# Recognition of chorismate mutase by a helical minibinder

The target is a chorismate mutase from an Alphaproteobacteria bacterium, possibly one domain of a larger protein. Enzymes of this family convert chorismate to prephenate.

Target sequence: MKELTPLRKKIDALDDQIIDLLGQRLGIIHEVSVIKAQQDIAPVLEDRVIQVRERAVQRAVALGYDADFIRGLYQDLIDYSCHVEQSYKDKNNKALHIQKDQA

Starting binder, 89 residues: GKSRKEKLAEFGIEFIRIAIANARRPPEELREIMLDAADELAEELGGGTDPTYLAFRDALKREIRKRGAVTAFEARELAVLVVIELAAQ

Folding the sequences together gives this model.
Amino acid sequence: MKELTPLRKKIDALDDQIIDLLGQRLGIIHEVSVIKAQQDIAPVLEDRVIQVRERAVQRAVALGYDADFIRGLYQDLIDYSCHVEQSYKDKNNKALHIQKDQA
Amino acid sequence: GKSRKEKLAEFGIEFIRIAIANARRPPEELREIMLDAADELAEELGGGTDPTYLAFRDALKREIRKRGAVTAFEARELAVLVVIELAAQ
Repeated sequence: MKELTPLRKKIDALDDQIIDLLGQRLGIIHEVSVIKAQQDIAPVLEDRVIQVRERAVQRAVALGYDADFIRGLYQDLIDYSCHVEQSYKDKNNKALHIQKDQA
Repeated sequence: GKSRKEKLAEFGIEFIRIAIANARRPPEELREIMLDAADELAEELGGGTDPTYLAFRDALKREIRKRGAVTAFEARELAVLVVIELAAQ
């Protein structure tokens, strides 16, 4: 349908930008993981998770978006990021433990 | 001078930032960009003579060369994993 094609292209372009931003966000998680691997930093705190999610919700409400939708979306983003970060923490802990046992 | 740990974090973060900046490149092209980036960072950060930066460069290039293409996610992940491995040595 010709009327919908330009709008579908605009949505595709916005979706590409959303994916690009998600990639940049995950890239920052990789930078954080490098720092944590070097500094023996404590595990990700639940307080930080709540802060990130509720900050997004507060901004979304100010813009007129549905709070429950944004809370769910950001919880999924945070869960994935924490999973990625935890996998590197597990590998780092194994590497440090093996080093101590071999000393 | 910078500690070995500081050098590893510095190199890893700069490598990750290059991958972020080039994330839209086709994975075959990104592979070549990231191989070049490893060489360029070792030169820029340590004049091509610092053994920590050279070890990082060599480890990254070894892992990337095993692949015909690399995505931005894979490049960033490799930087984290190499930091972990080298820090344990």

The site is a helical surface formed by two stretches of the target, D20 to Q38 and Y80 to Q99. Binder helix 1 lies along the first stretch, and binder helix 4 reaches both. All structures and outcomes here come from computation, not experiment. Each trial is compared with the incumbent, the best design so far, and mutations always refer to the binder.

## Trial 1. V80I and A87D

If V80I and A87D are introduced, binding is predicted to weaken greatly. Binder V80, in helix 4, packs against target H30, S33 and Y88, while A87 only grazes target Q38. The variant has no reliable placement, so neither the added bulk nor the new charge can be singled out.

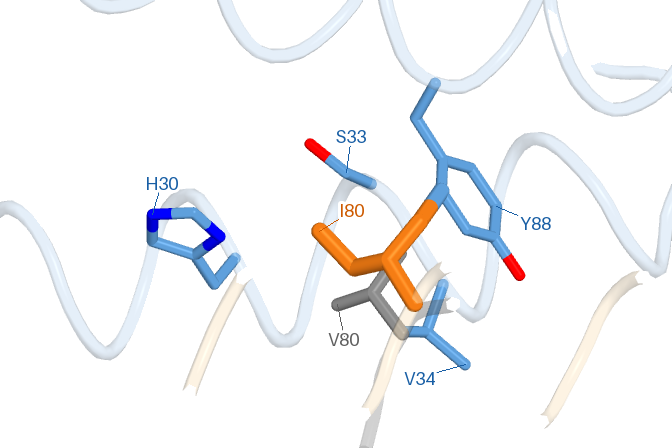
V80I beside target H30, S33, V34 and Y88, with the old side chain gray, the new one orange and target residues blue. Each close-up shows one of several predicted models, with close polar atoms joined by dashes; the description keeps to bonds found in a majority of the models.

## Trial 2. K5Q and I84K

Following K5Q and I84K, the modelled complex is far less stable. Binder K5, in helix 1, rests on target Q38, and I84, in helix 4, on target Y88 and N92. Putting a charge where hydrocarbon meets an aromatic ring may be costly, but K5Q could also contribute.

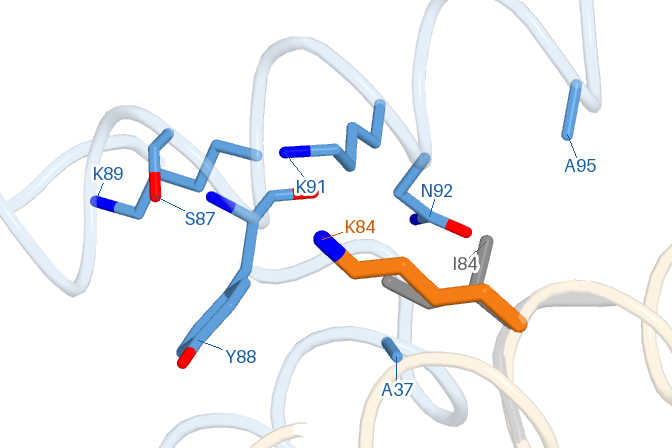
I84K, overlaid on the incumbent's pose, near target Y88, K91 and N92.

## Trial 3. I16L

I16L likely makes the design a much looser binder. Binder I16, in helix 1, lies against target H30 and E31, and with leucine no dependable pose emerges. The two residues are isomers, so the position appears sensitive to where the side chain branches.

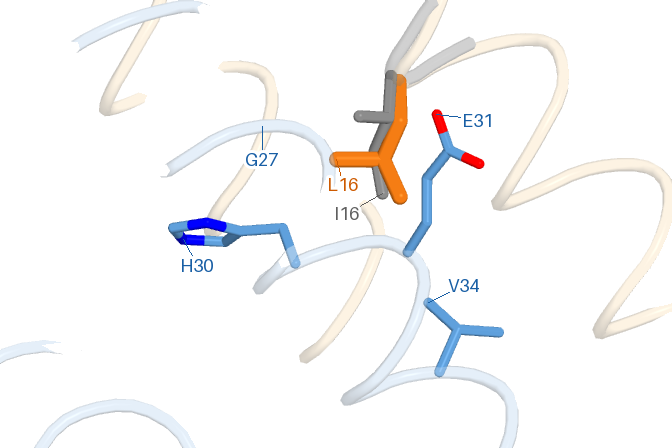
I16L among target G27, H30, E31 and V34.

## Trial 4. A88M

If A88M is introduced, predicted binding falls sharply. Binder A88, at the end of helix 4, meets target A95. Facing alanines let helices approach closely, and methionine may be too long for the gap.

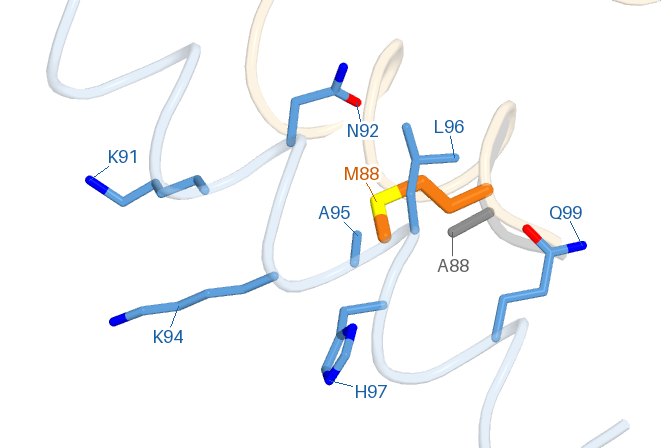
A88M, superposed on the incumbent's pose, near target N92, A95 and Q99.

## Trial 5. F73Y and I84T

Following F73Y and I84T, the computed complex is much less stable. Binder F73, in helix 4, packs on target L26 and H30, and I84 on target Y88 and N92. Each mutation brings a hydroxyl to a nonpolar side chain, which may cost desolvation, but their effects are not separable.

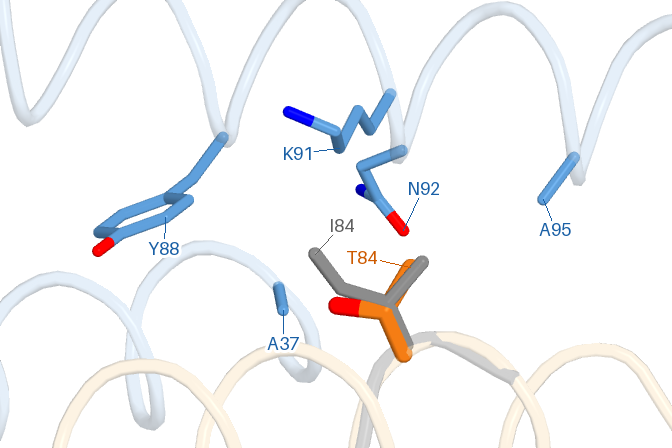
I84T, placed in the incumbent's pose, beside target Y88 and N92.

## Trial 6. L8H and V80Q

L8H with V80Q likely loosens binding considerably. Binder L8, in helix 1, only brushes target Q38, whereas V80 nestles against target H30, S33 and Y88. A long polar glutamine may suit those rings poorly, although histidine could instead disturb the binder's own packing.

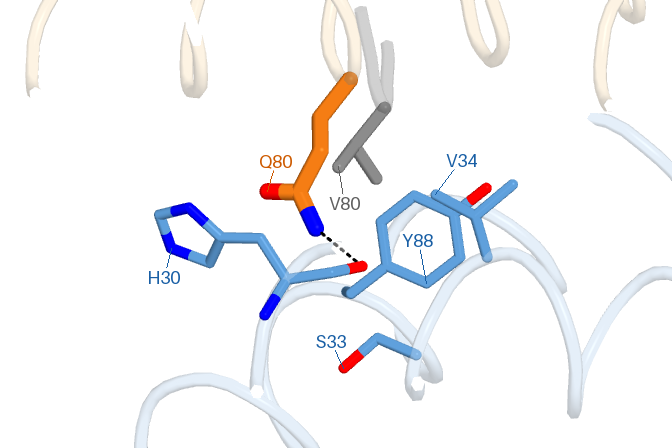
V80Q among target H30, S33, V34 and Y88.

## Trial 7. V83S

If V83S is introduced, binding is expected to weaken greatly. Binder V83, in helix 4, contacts target V34 and Q38, and the serine variant cannot be positioned with confidence. A small polar residue presumably offers too little hydrophobic surface to cover the target's valine.

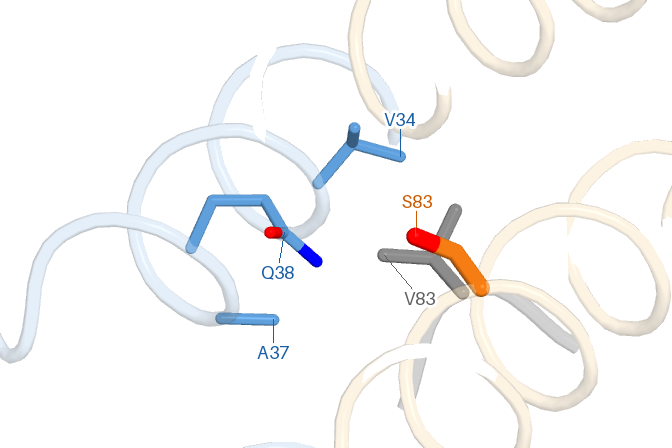
V83S, overlaid on the incumbent's pose, facing target V34, A37 and Q38.

## Trial 8. A9Y and F73V

Following A9Y and F73V, the predicted complex is far less stable. Binder A9, in helix 1, lies just within reach of target V34 and Q38, where tyrosine might be crowded. Valine at 73 removes the ring that meets target L26 and H30. Either could be responsible.

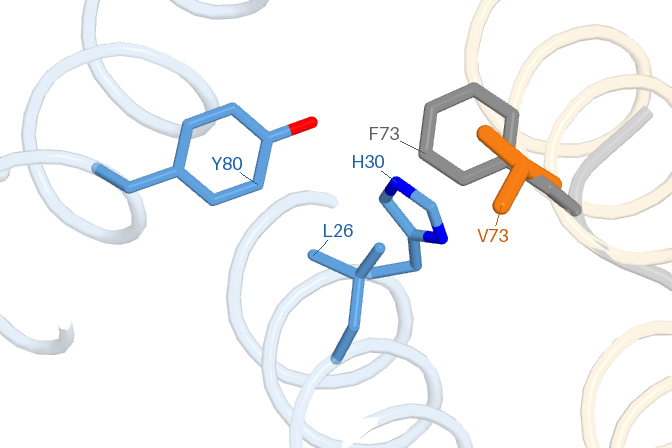
F73V near target L26, H30 and Y80.

## Trial 9. R17K and F73V

R17K with F73V likely gives a much looser binder. Binder R17, in helix 1, forms a salt bridge with target E31, and lysine keeps the charge but shortens the reach. F73V is common to this trial and the previous one, which casts suspicion on it without isolating it.

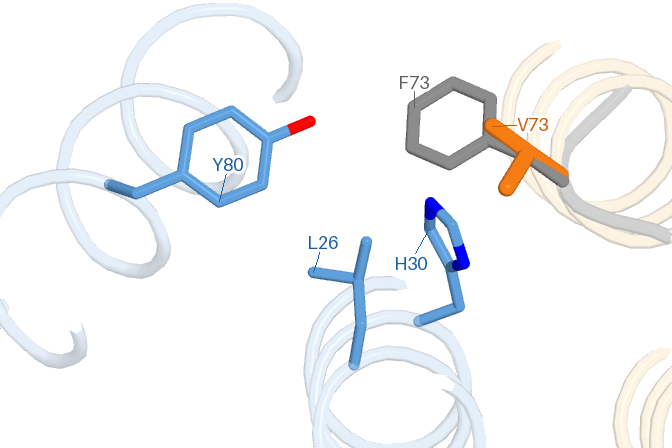
F73V, superposed on the incumbent's pose, with target L26, H30 and Y80.

## Trial 10. I16M and I84L

If I16M and I84L are introduced, modelled binding weakens markedly. The binder's isoleucines pack on target H30 and E31, and on target Y88 and N92, respectively. Both replacements are hydrophobic but lack β-branching. As with I16L, shape may matter, though neither position is tested alone here.

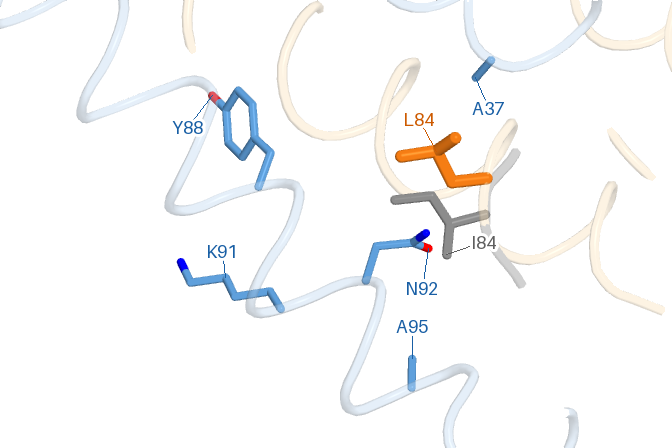
I84L beside target Y88, K91 and N92.

## Trial 11. V83I

Following V83I, the computed complex is much less stable. Isoleucine adds only a methylene to the binder valine that touches target V34 and Q38, yet the placement becomes uncertain. The contacts do not explain this, but hydrophobicity alone seems insufficient.

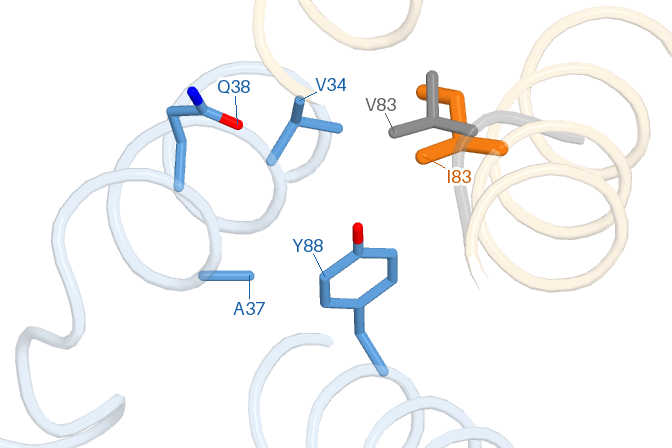
V83I near target V34, A37, Q38 and Y88.

## Trial 12. A88V

A88V likely makes the design a far looser binder. Valine enlarges the binder's methyl group opposite target A95 and is a poorer helix former. Together with A88M, this suggests little room for anything beyond alanine.

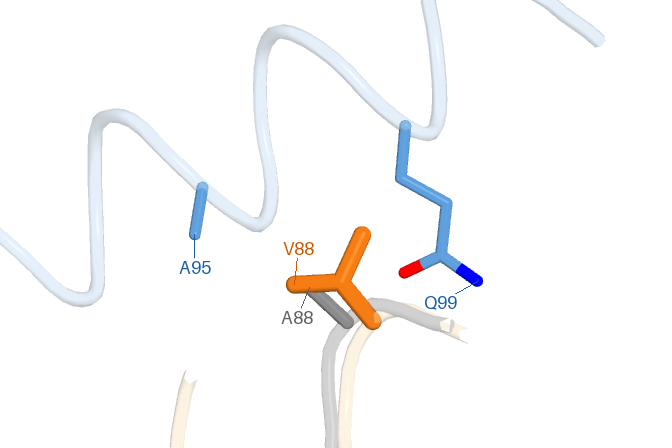
A88V, placed in the incumbent's pose, opposite target A95 and Q99.

## Trial 13. R17N and R76K

If R17N and R76K are introduced, predicted binding drops steeply. Asparagine cannot keep the salt bridge from binder R17 to target E31. Binder R76, in helix 4, lies over target G27 and H30 and hydrogen-bonds to the latter, and lysine lacks its flat guanidinium group. Either loss could matter.

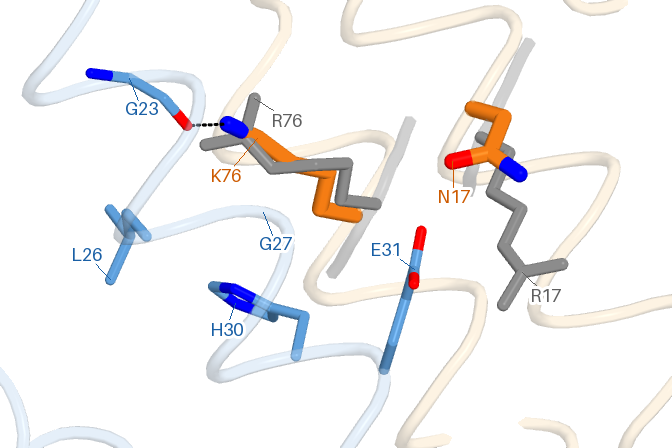
R76K and R17N near target G27, H30 and E31.

## Trial 14. R17H and R76Y

Following R17H and R76Y, the modelled complex is far less stable, with no trustworthy pose. Short, mostly neutral histidine is a poor partner for target E31. Tyrosine offers a ring to target G27 and H30, but its own effect is hidden by the simultaneous loss of binder R17.

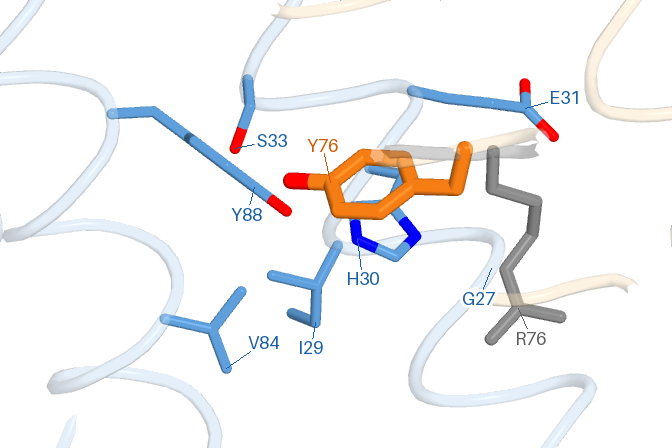
R76Y, overlaid on the incumbent's pose, near target G27, H30 and E31.

## Trial 15. G12A and R24K

G12A with R24K likely makes the design a tighter binder. Binder G12, in helix 1, has no steady target contact, whereas alanine packs on target V34 and should also stabilize the helix. In the binder's loop, K24 keeps the salt bridge to target D20 but loses arginine's packing there. Binder I20 also slips off target Q24.

The new methyl contact is a plausible source of the gain, though it is not isolated. Both mutations are carried forward in the new incumbent.

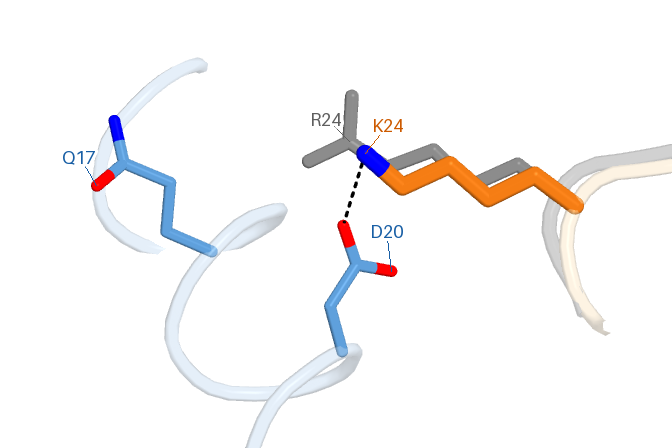
R24K beside target Q17 and D20.

## Trial 16. A12K and I84V

If A12K and I84V are introduced, binding is expected to weaken greatly. Lysine puts a long, charged chain where binder A12 meets target V34. Valine trims binder I84, which now packs on target Y88, K91 and N92. Either crowding or lost packing could be the cause, and the incumbent stands.

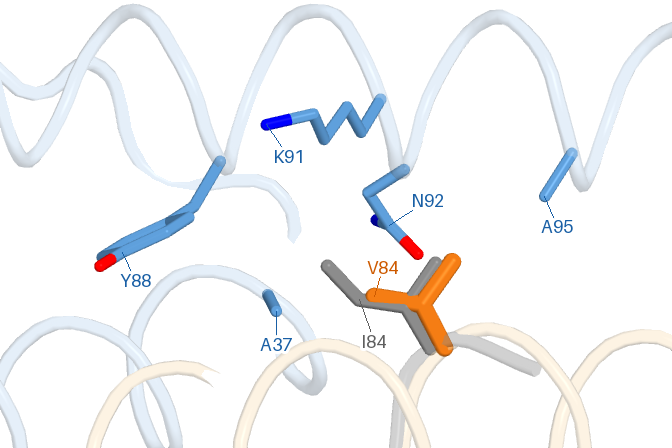
I84V, superposed on the incumbent's pose, near target Y88, K91 and N92.

## Trial 17. I20T and R76W

Following I20T and R76W, the predicted complex is more stable. Binder W76 gives up arginine's hydrogen bond to target H30 but spreads across target G23, L26, G27 and H30. In helix 1, T20 touches target Q24, whereas I20 touched G27. Binder K24 gains packing on target D20, while binder E77 loses its hydrogen bond to target Y88.

Glycines leave a shallow patch on a helix, which a broad indole may cover well. Unlike the earlier mutations at 76, this one leaves binder R17 intact, so it does not establish tryptophan over tyrosine. Credit cannot be divided between T20 and W76, and both enter the incumbent.

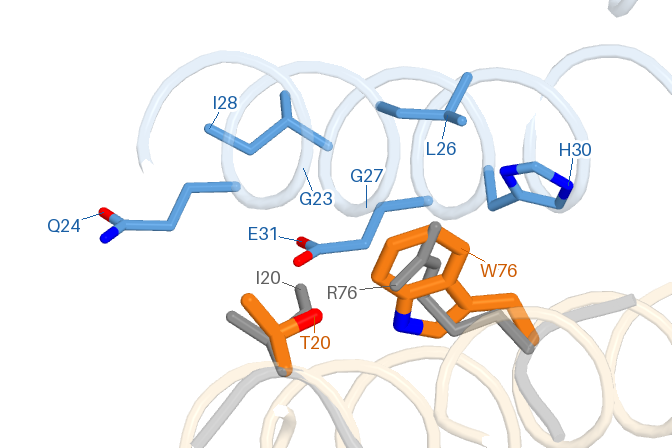
R76W and I20T against target G23, Q24, L26, G27 and H30.

## Trial 18. V83F

V83F likely makes the design a tighter binder. Binder F83 retains the contacts with target V34 and Q38 and extends to A37. Binder A9 now packs on target Q38, while V80 loses touch with target S33. Given the results for serine and isoleucine, the advantage may lie in a flat ring that reaches across the patch. The mutation is kept.

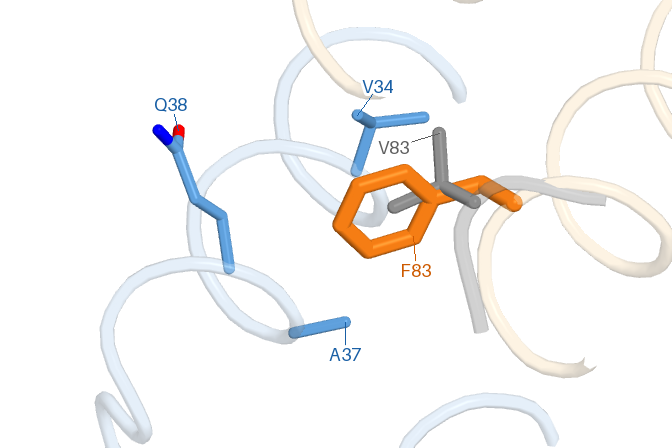
V83F against target V34, A37 and Q38.

## What the target asks of a binder

The best design carries G12A, I20T, R24K, R76W and V83F. It has a confidently modelled interface and is predicted to bind far better than the starting design.

Final binder: GKSRKEKLAEFAIEFIRIATANAKRPPEELREIMLDAADELAEELGGGTDPTYLAFRDALKREIRKRGAVTAFEAWELAVLVFIELAAQ

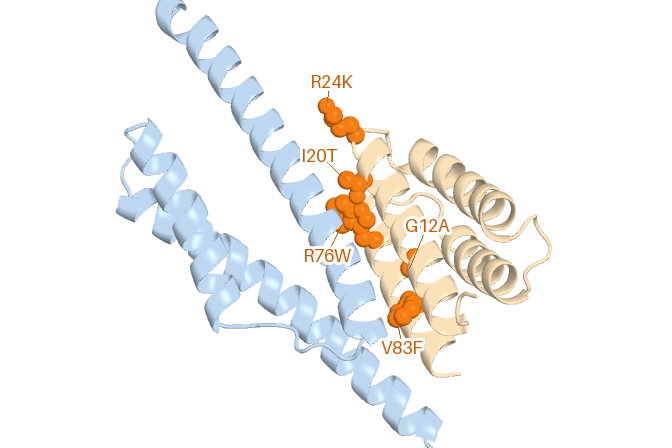
The final complex, with the target pale blue, the binder pale orange and side chains that differ from the start as orange spheres.

The predictions favor broad aromatic side chains on binder helix 4: phenylalanine at 83 over target V34, A37 and Q38, and tryptophan at 76, tested only alongside T20, over the G23 to H30 patch. They favor alanine at binder 88, opposite target A95, and at 12, opposite target V34, the latter tested alongside K24.

Binder I13 and I16 supply aliphatic packing around target H30 to I35, and F73, V80, L81 and I84 line target H30, Y88, K91 and N92. Binder R17 and K24 provide positive partners for target E31 and D20, while K5 hydrogen-bonds to the backbone of target Q38.

The clearest things to avoid, according to the predictions, are leucine at binder 16, serine or isoleucine at 83, and larger residues at 88. Replacing R17, F73, V80 or I84 is also disfavored, though only paired mutations support this. On this surface, matching shape appears to matter more than keeping a similar chemical class.